# Side chains at the interface of a minibinder and HPr

The target was the bacterial phosphocarrier protein HPr.

Target sequence: MQQNTVRIQSEVGLHARPAAQFVKLARQFNSKISVACNGKKVDAKSLVRVLSVGAGKDAEIEITAEGDDEQKAIAALAELIQNNFVEQ

Starting binder sequence: SRLKKIASIIKKIRDFISISAEFISELVGFSENGIKEVDDISFRELVRTAIRTIYNLAKDIVESIIDLLN

Predicted structure:
């Protein structure tokens, strides 16, 4: 199990487009991935659930990954958030 | 340029369609399973989030089209 807390740097928070990028990346990994924010913990592979946690600008979210590729999953998701959802 | 604005609008429409399809799939799956044991979010809250997100995406598209025409 790997856990990492990252801060949302997007000016509008984790809304539709950034959330879709996050979920798309999370779905590429086999690990079970969860996002916790505002006292809610949800499946990171569900777009509507990720949106529902209500992560605004400067919100800290806790990403948990558990599985064979948990370290790769956490690293990739944290990097996406730290780079403000800029994907090459 | 107008070409860049048009390309941006097309991308927004593509995103709107993709995200809407995703919401429908997830809400149908929730209704069929009825299982909430790993979720802290109610079905009502999920529906509200989906409607708000779709509305905001549609509004952004309309505003972008208006900007293109002006």

None of these binders was made or assayed; all structures and effects on binding are computed predictions.

## The first helix and the loop

The first variant put phenylalanine in place of the binder's Glu26. This first-helix glutamate formed salt bridges with HPr's Arg27 and Arg49, and hydrogen bonds with its Ser46 and the backbone of Leu47 and Val48. Predicted affinity was lower than for the starting design, which remained the baseline. The variant could not be placed reliably on HPr, probably because a phenyl ring offers neither a charge nor oxygens to accept hydrogen bonds.

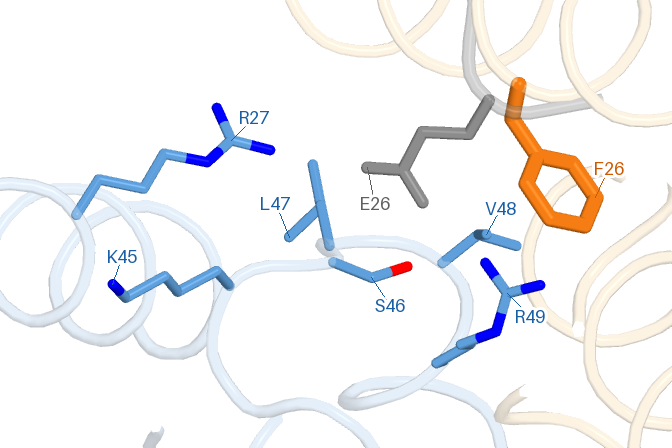
Phenylalanine (orange) in place of Glu26 (gray), overlaid on the baseline pose, with HPr residues including Arg27, Ser46 and Arg49 in blue. Each close-up shows one of several predicted models, with close polar atoms joined by dashes; a bond that most other predictions lack is treated as absent in the text.

In the binder's loop, glycine took the place of Ile41, which lay against HPr's Lys40, Val42 and Ser52. The substitution was predicted to diminish binding, and no dependable model of the complex emerged. Glycine removes the side chain and also frees the backbone, so a looser loop may have been responsible.

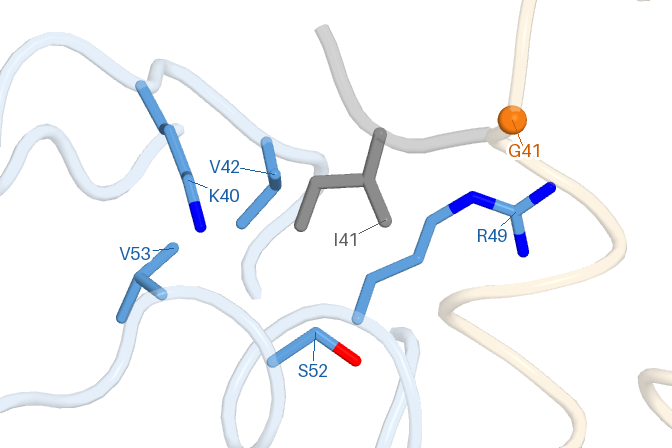
Glycine in place of Ile41, overlaid on the baseline pose near HPr's Lys40, Val42 and Ser52.

Methionine was tried in place of Glu26, the partner of the target's Arg27, Ser46 and Arg49. Predicted affinity fell, and the binding geometry was uncertain. Methionine is flexible and roughly as long as glutamate, which suggests that filling the space could not replace the polar bonds.

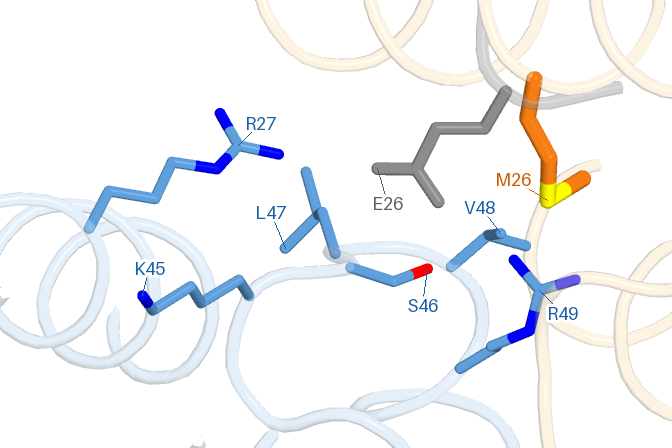
Methionine in place of Glu26, overlaid on the baseline pose near HPr's Arg27, Ser46 and Arg49.

Arginine went in place of Phe23, a first-helix residue that rested on HPr's Leu47, Val48 and Leu51. This variant had lower predicted affinity and no well-defined position on the target. Those HPr side chains form a nonpolar patch, where burying a charge would likely be costly.

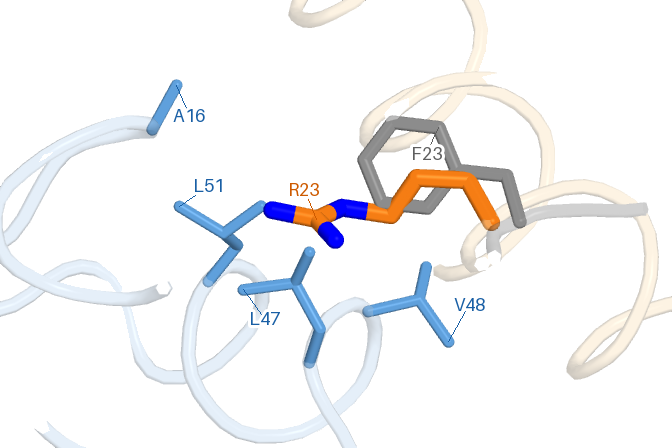
Arginine in place of Phe23, overlaid on the baseline pose near HPr's Leu47, Val48 and Leu51.

Leucine in place of Phe23 presented another side chain to the same patch. Predicted affinity was far higher, and this variant became the baseline. Leu23 touched HPr's Leu47 and Val48, though not Leu51. The binder's Ile19 traded its contact with Leu47 for one with the target's Arg17, which also gained a salt bridge from the binder's Asp60. A smaller but still nonpolar residue may have let both helices settle more favorably.

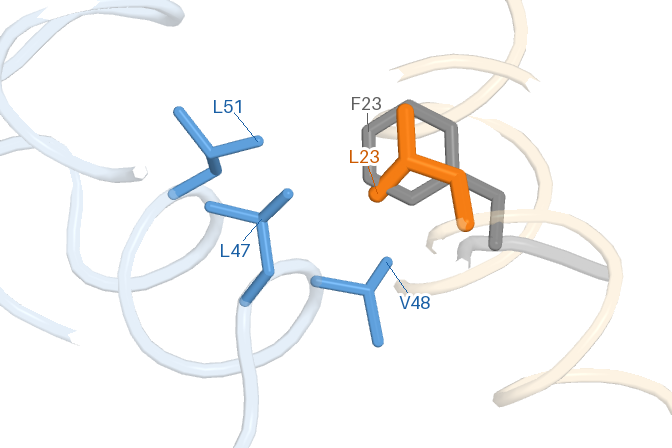
Leucine in place of Phe23, with HPr's Leu47, Val48 and Leu51.

With Leu23 carried forward, tryptophan was put in place of Ile19, which reached from the first helix to HPr's Ala16, Arg17 and Ala20. The change was predicted to diminish binding. Tryptophan met the same residues, and the binder's Asp40 picked up contact with HPr's Lys41, including a backbone hydrogen bond. On the binder's second helix, however, Leu57 left Ala16 and Asp60 lost its bridge to Arg17. The bulky ring may have propped that helix away from the target.

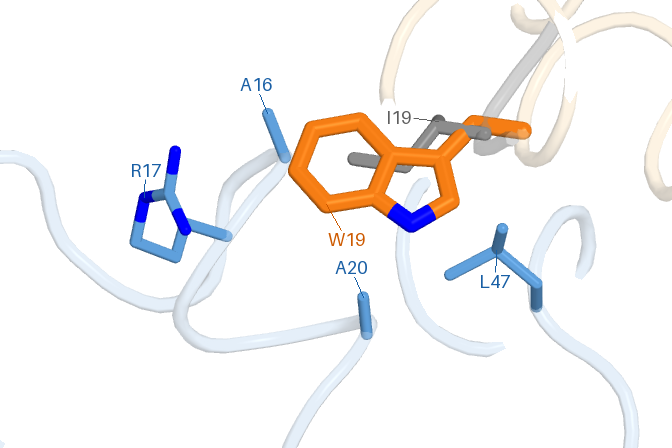
Tryptophan in place of Ile19, with HPr's Ala16, Arg17 and Ala20.

The next variant carried arginine in place of Glu26, which in this baseline paired with HPr's Arg27 and hydrogen-bonded to Ser46 and the backbone of Leu47 and Val48. Predicted affinity was far lower, with no trustworthy bound arrangement. The positive charge would probably repel Arg27, and arginine donates hydrogen bonds where the site appeared to need an acceptor.

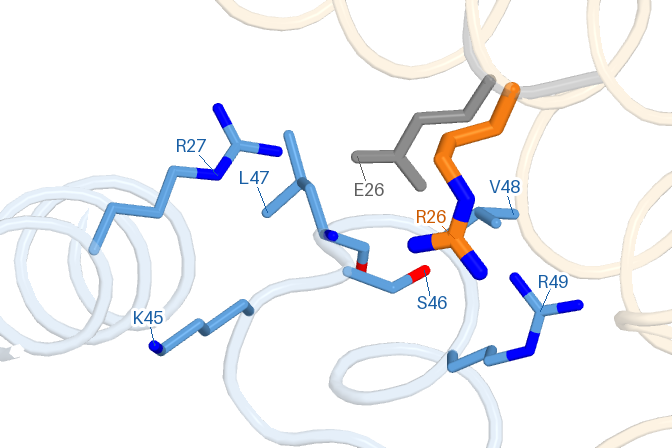
Arginine in place of Glu26, overlaid on the baseline pose near HPr's Arg27, Ser46, Leu47 and Val48.

## In and around HPr's Ser46 to Ser52 stretch

Glutamate was introduced in place of Val38, a binder loop residue with no persistent partner on HPr. Predicted affinity was essentially unchanged, and the baseline was kept. The glutamate found no lasting partner either, so it may have faced solvent. The bridge between the binder's Asp60 and HPr's Arg17 disappeared without evident cost.

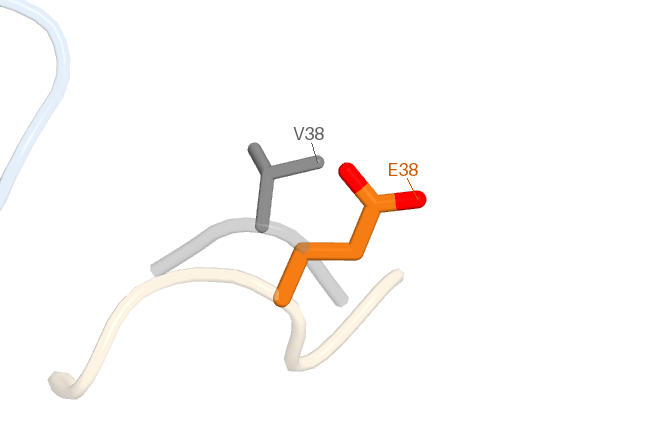
Glutamate in place of Val38, with no HPr residue close enough to be drawn.

On the first helix, tyrosine took the place of Phe30, which only grazed HPr's Arg49. Predicted affinity stayed about level, so phenylalanine was retained. The tyrosine lay more fully against Arg49, but this extra contact apparently added little.

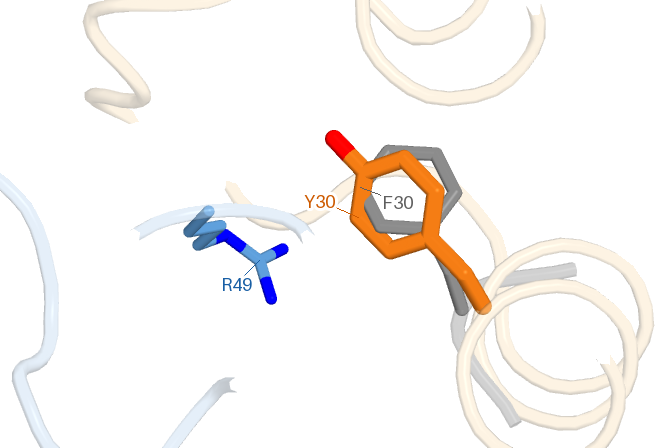
Tyrosine in place of Phe30, with HPr's Arg49.

Leucine was then put in place of Glu26, which, besides making its polar bonds, pressed against HPr's Ser46, Leu47 and Val48. The substitution was predicted to diminish binding greatly, and the complex could not be modelled with confidence. Although leucine might suit the nonpolar neighbors, it would presumably cover the target's backbone amides without satisfying them.

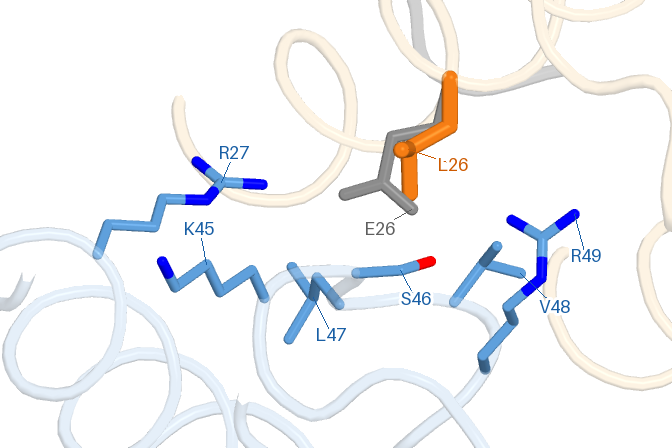
Leucine in place of Glu26, overlaid on the baseline pose near HPr's Ser46, Leu47 and Val48.

Another variant had tryptophan in place of Glu26, facing HPr's Arg27 and the Ser46 to Val48 segment. Here predicted affinity was far lower, and the binder's placement was unresolved. An indole ring cannot reproduce a carboxylate's bonds, and its bulk may also have crowded the site.

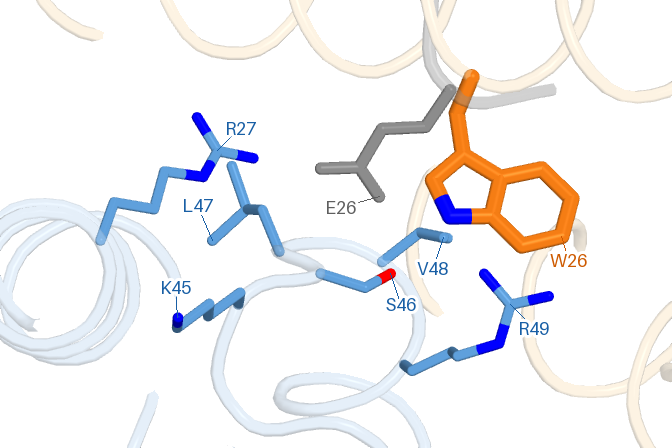
Tryptophan in place of Glu26, overlaid on the baseline pose near HPr's Arg27, Ser46, Leu47 and Val48.

Glycine went in place of Leu23, which sat on the target's Leu47 and Val48. Predicted affinity dropped. Gly23 merely brushed Val48, the binder's Thr49 came away from that residue, and its Ile19 and Asp60 both lost HPr's Arg17, although Phe30 gained contact with Arg49. Glycine probably left the nonpolar patch poorly covered, and it also tends to destabilize helices.

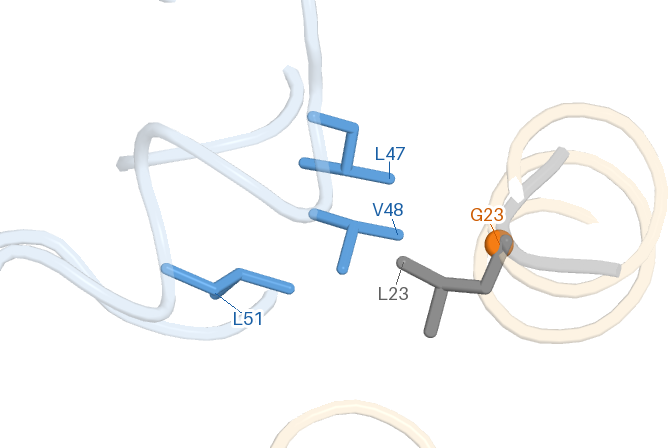
Glycine in place of Leu23, with HPr's Leu47, Val48 and Leu51.

Tryptophan was tried in place of Ile41, the loop's contact with HPr's Lys40, Val42 and Ser52. There was little change in predicted affinity, and isoleucine stayed. Trp41 had no consistent hold on the target. The binder also lost the salt bridge from Asp39 to HPr's Arg49 and the hydrogen bond from Thr49 to HPr's Ser52, while its Phe30 settled against Arg49. Since the isoleucine's contacts seemed dispensable, the earlier glycine result at position 41 more likely reflected loop flexibility.

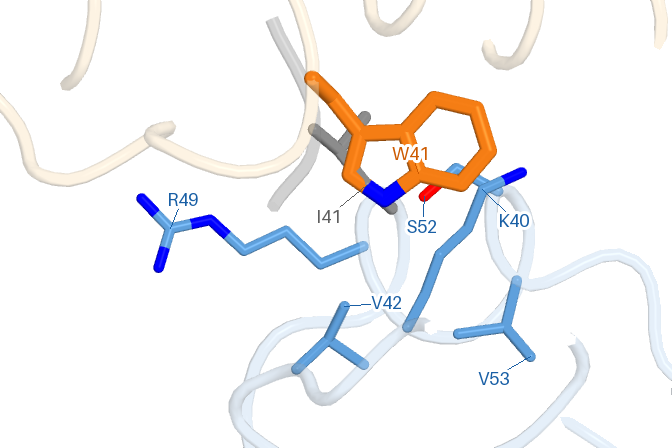
Tryptophan in place of Ile41, with HPr's Lys40, Val42, Arg49 and Ser52.

## The margins of the interface

Alanine was put in place of Ser31, a first-helix residue that made no sustained contact with HPr. This was predicted to boost binding, and Ala31 joined Leu23 in the baseline. Alanine did not engage the target either. The binder's Ile19 and Asp60 lost contact with HPr's Arg17, as did Thr49 with HPr's Val48, so the contacts did not explain the gain. Alanine's stronger preference for helices is one possible cause.

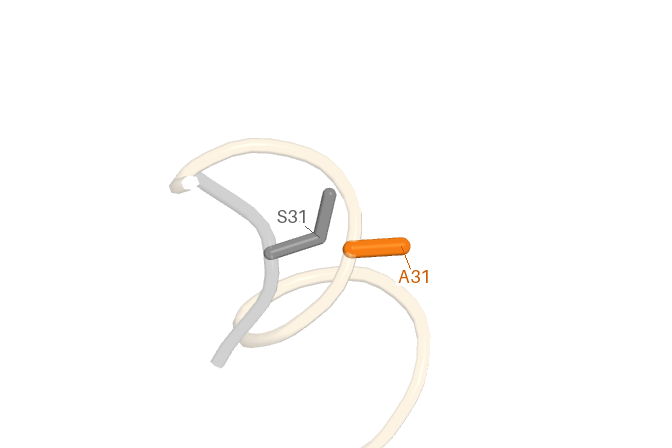
Alanine in place of Ser31, with no HPr residue close enough to be drawn.

In the loop, glycine took the place of Asp40, which had no regular target partner in this baseline. Predicted affinity was higher, and Gly40 was carried forward. The glycine also made no stable contact, leaving the result without a clear explanation at the interface. Perhaps the loop benefited from shedding a charge, or from a bend that glycine allows at this particular position.

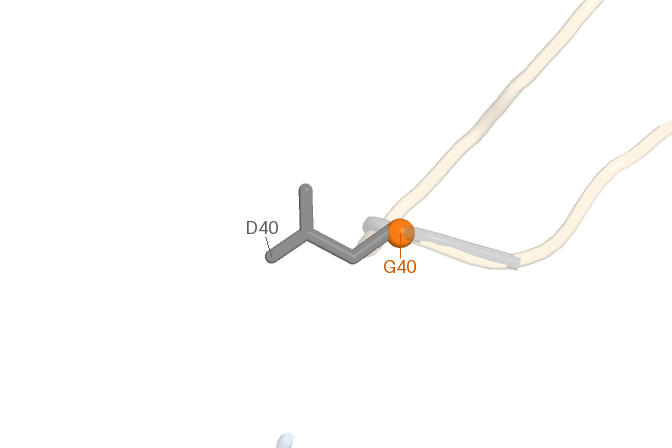
Glycine in place of Asp40, with no HPr residue near enough to be shown.

## Facing HPr's Ala16 to Arg27 stretch

Aspartate was introduced in place of Glu22, a first-helix residue that formed a salt bridge with HPr's Arg27 and leaned on Leu47. Predicted affinity held about steady, and the baseline kept glutamate. Asp22 preserved both interactions, suggesting that either length of acidic side chain could reach.

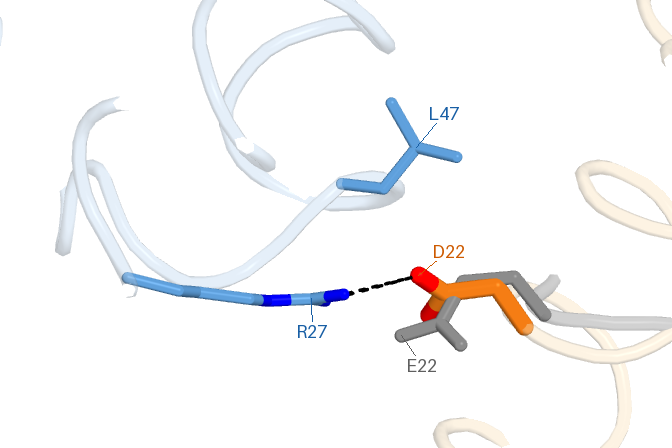
Aspartate in place of Glu22, with HPr's Arg27 and Leu47.

Phenylalanine went in place of Ile19, which in this baseline touched HPr's Ala16, Arg17 and Ala20. The substitution was predicted to diminish binding sharply. The ring kept both alanines but exchanged Arg17 for the target's Leu47 and Leu51, while the binder's Thr53 and Leu57 lost Ala16. As with tryptophan here, an aromatic ring may have displaced the second helix.

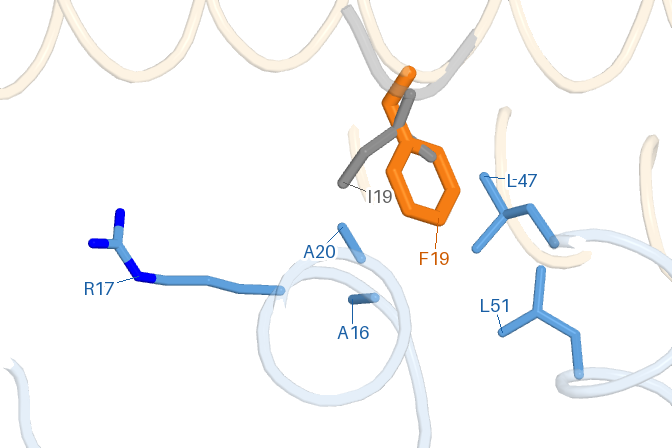
Phenylalanine in place of Ile19, with HPr's Ala16, Arg17, Ala20, Leu47 and Leu51.

## The whole interface

The best design combined leucine in place of Phe23, alanine in place of Ser31 and glycine in place of Asp40. Its predicted affinity was far higher than the starting design's, and its interface was modelled with confidence.

Final binder sequence: SRLKKIASIIKKIRDFISISAELISELVGFAENGIKEVDGISFRELVRTAIRTIYNLAKDIVESIIDLLN

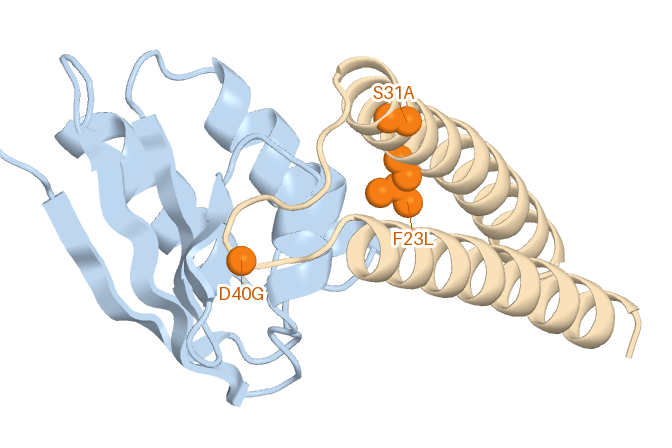
The final complex, with HPr pale blue, the binder pale orange and the side chains that differ from the start as orange spheres.

The predictions favored a binder with glutamate at position 26, bonded to HPr's Arg27, Ser46 and the adjoining backbone. They also favored medium-sized aliphatic residues nearby: leucine at 23 on the target's Leu47, Val48 and Leu51, and isoleucine at 19 on its Ala16, Arg17 and Ala20. Either acidic residue served at 22, while alanine at 31 and glycine at 40 seemed to help indirectly.

In the final model, the binder's Leu46, Thr49, Thr53 and Leu57 extended the packing. Its Asp15 and Asp60 paired with HPr's Arg17, Asp39 with Arg49, and Glu45 with Lys40, although none of these binder positions was varied. The predictions argued against nonpolar or positive residues at 26, large aromatic rings at 19, phenylalanine, arginine or glycine at 23, and glycine at 41.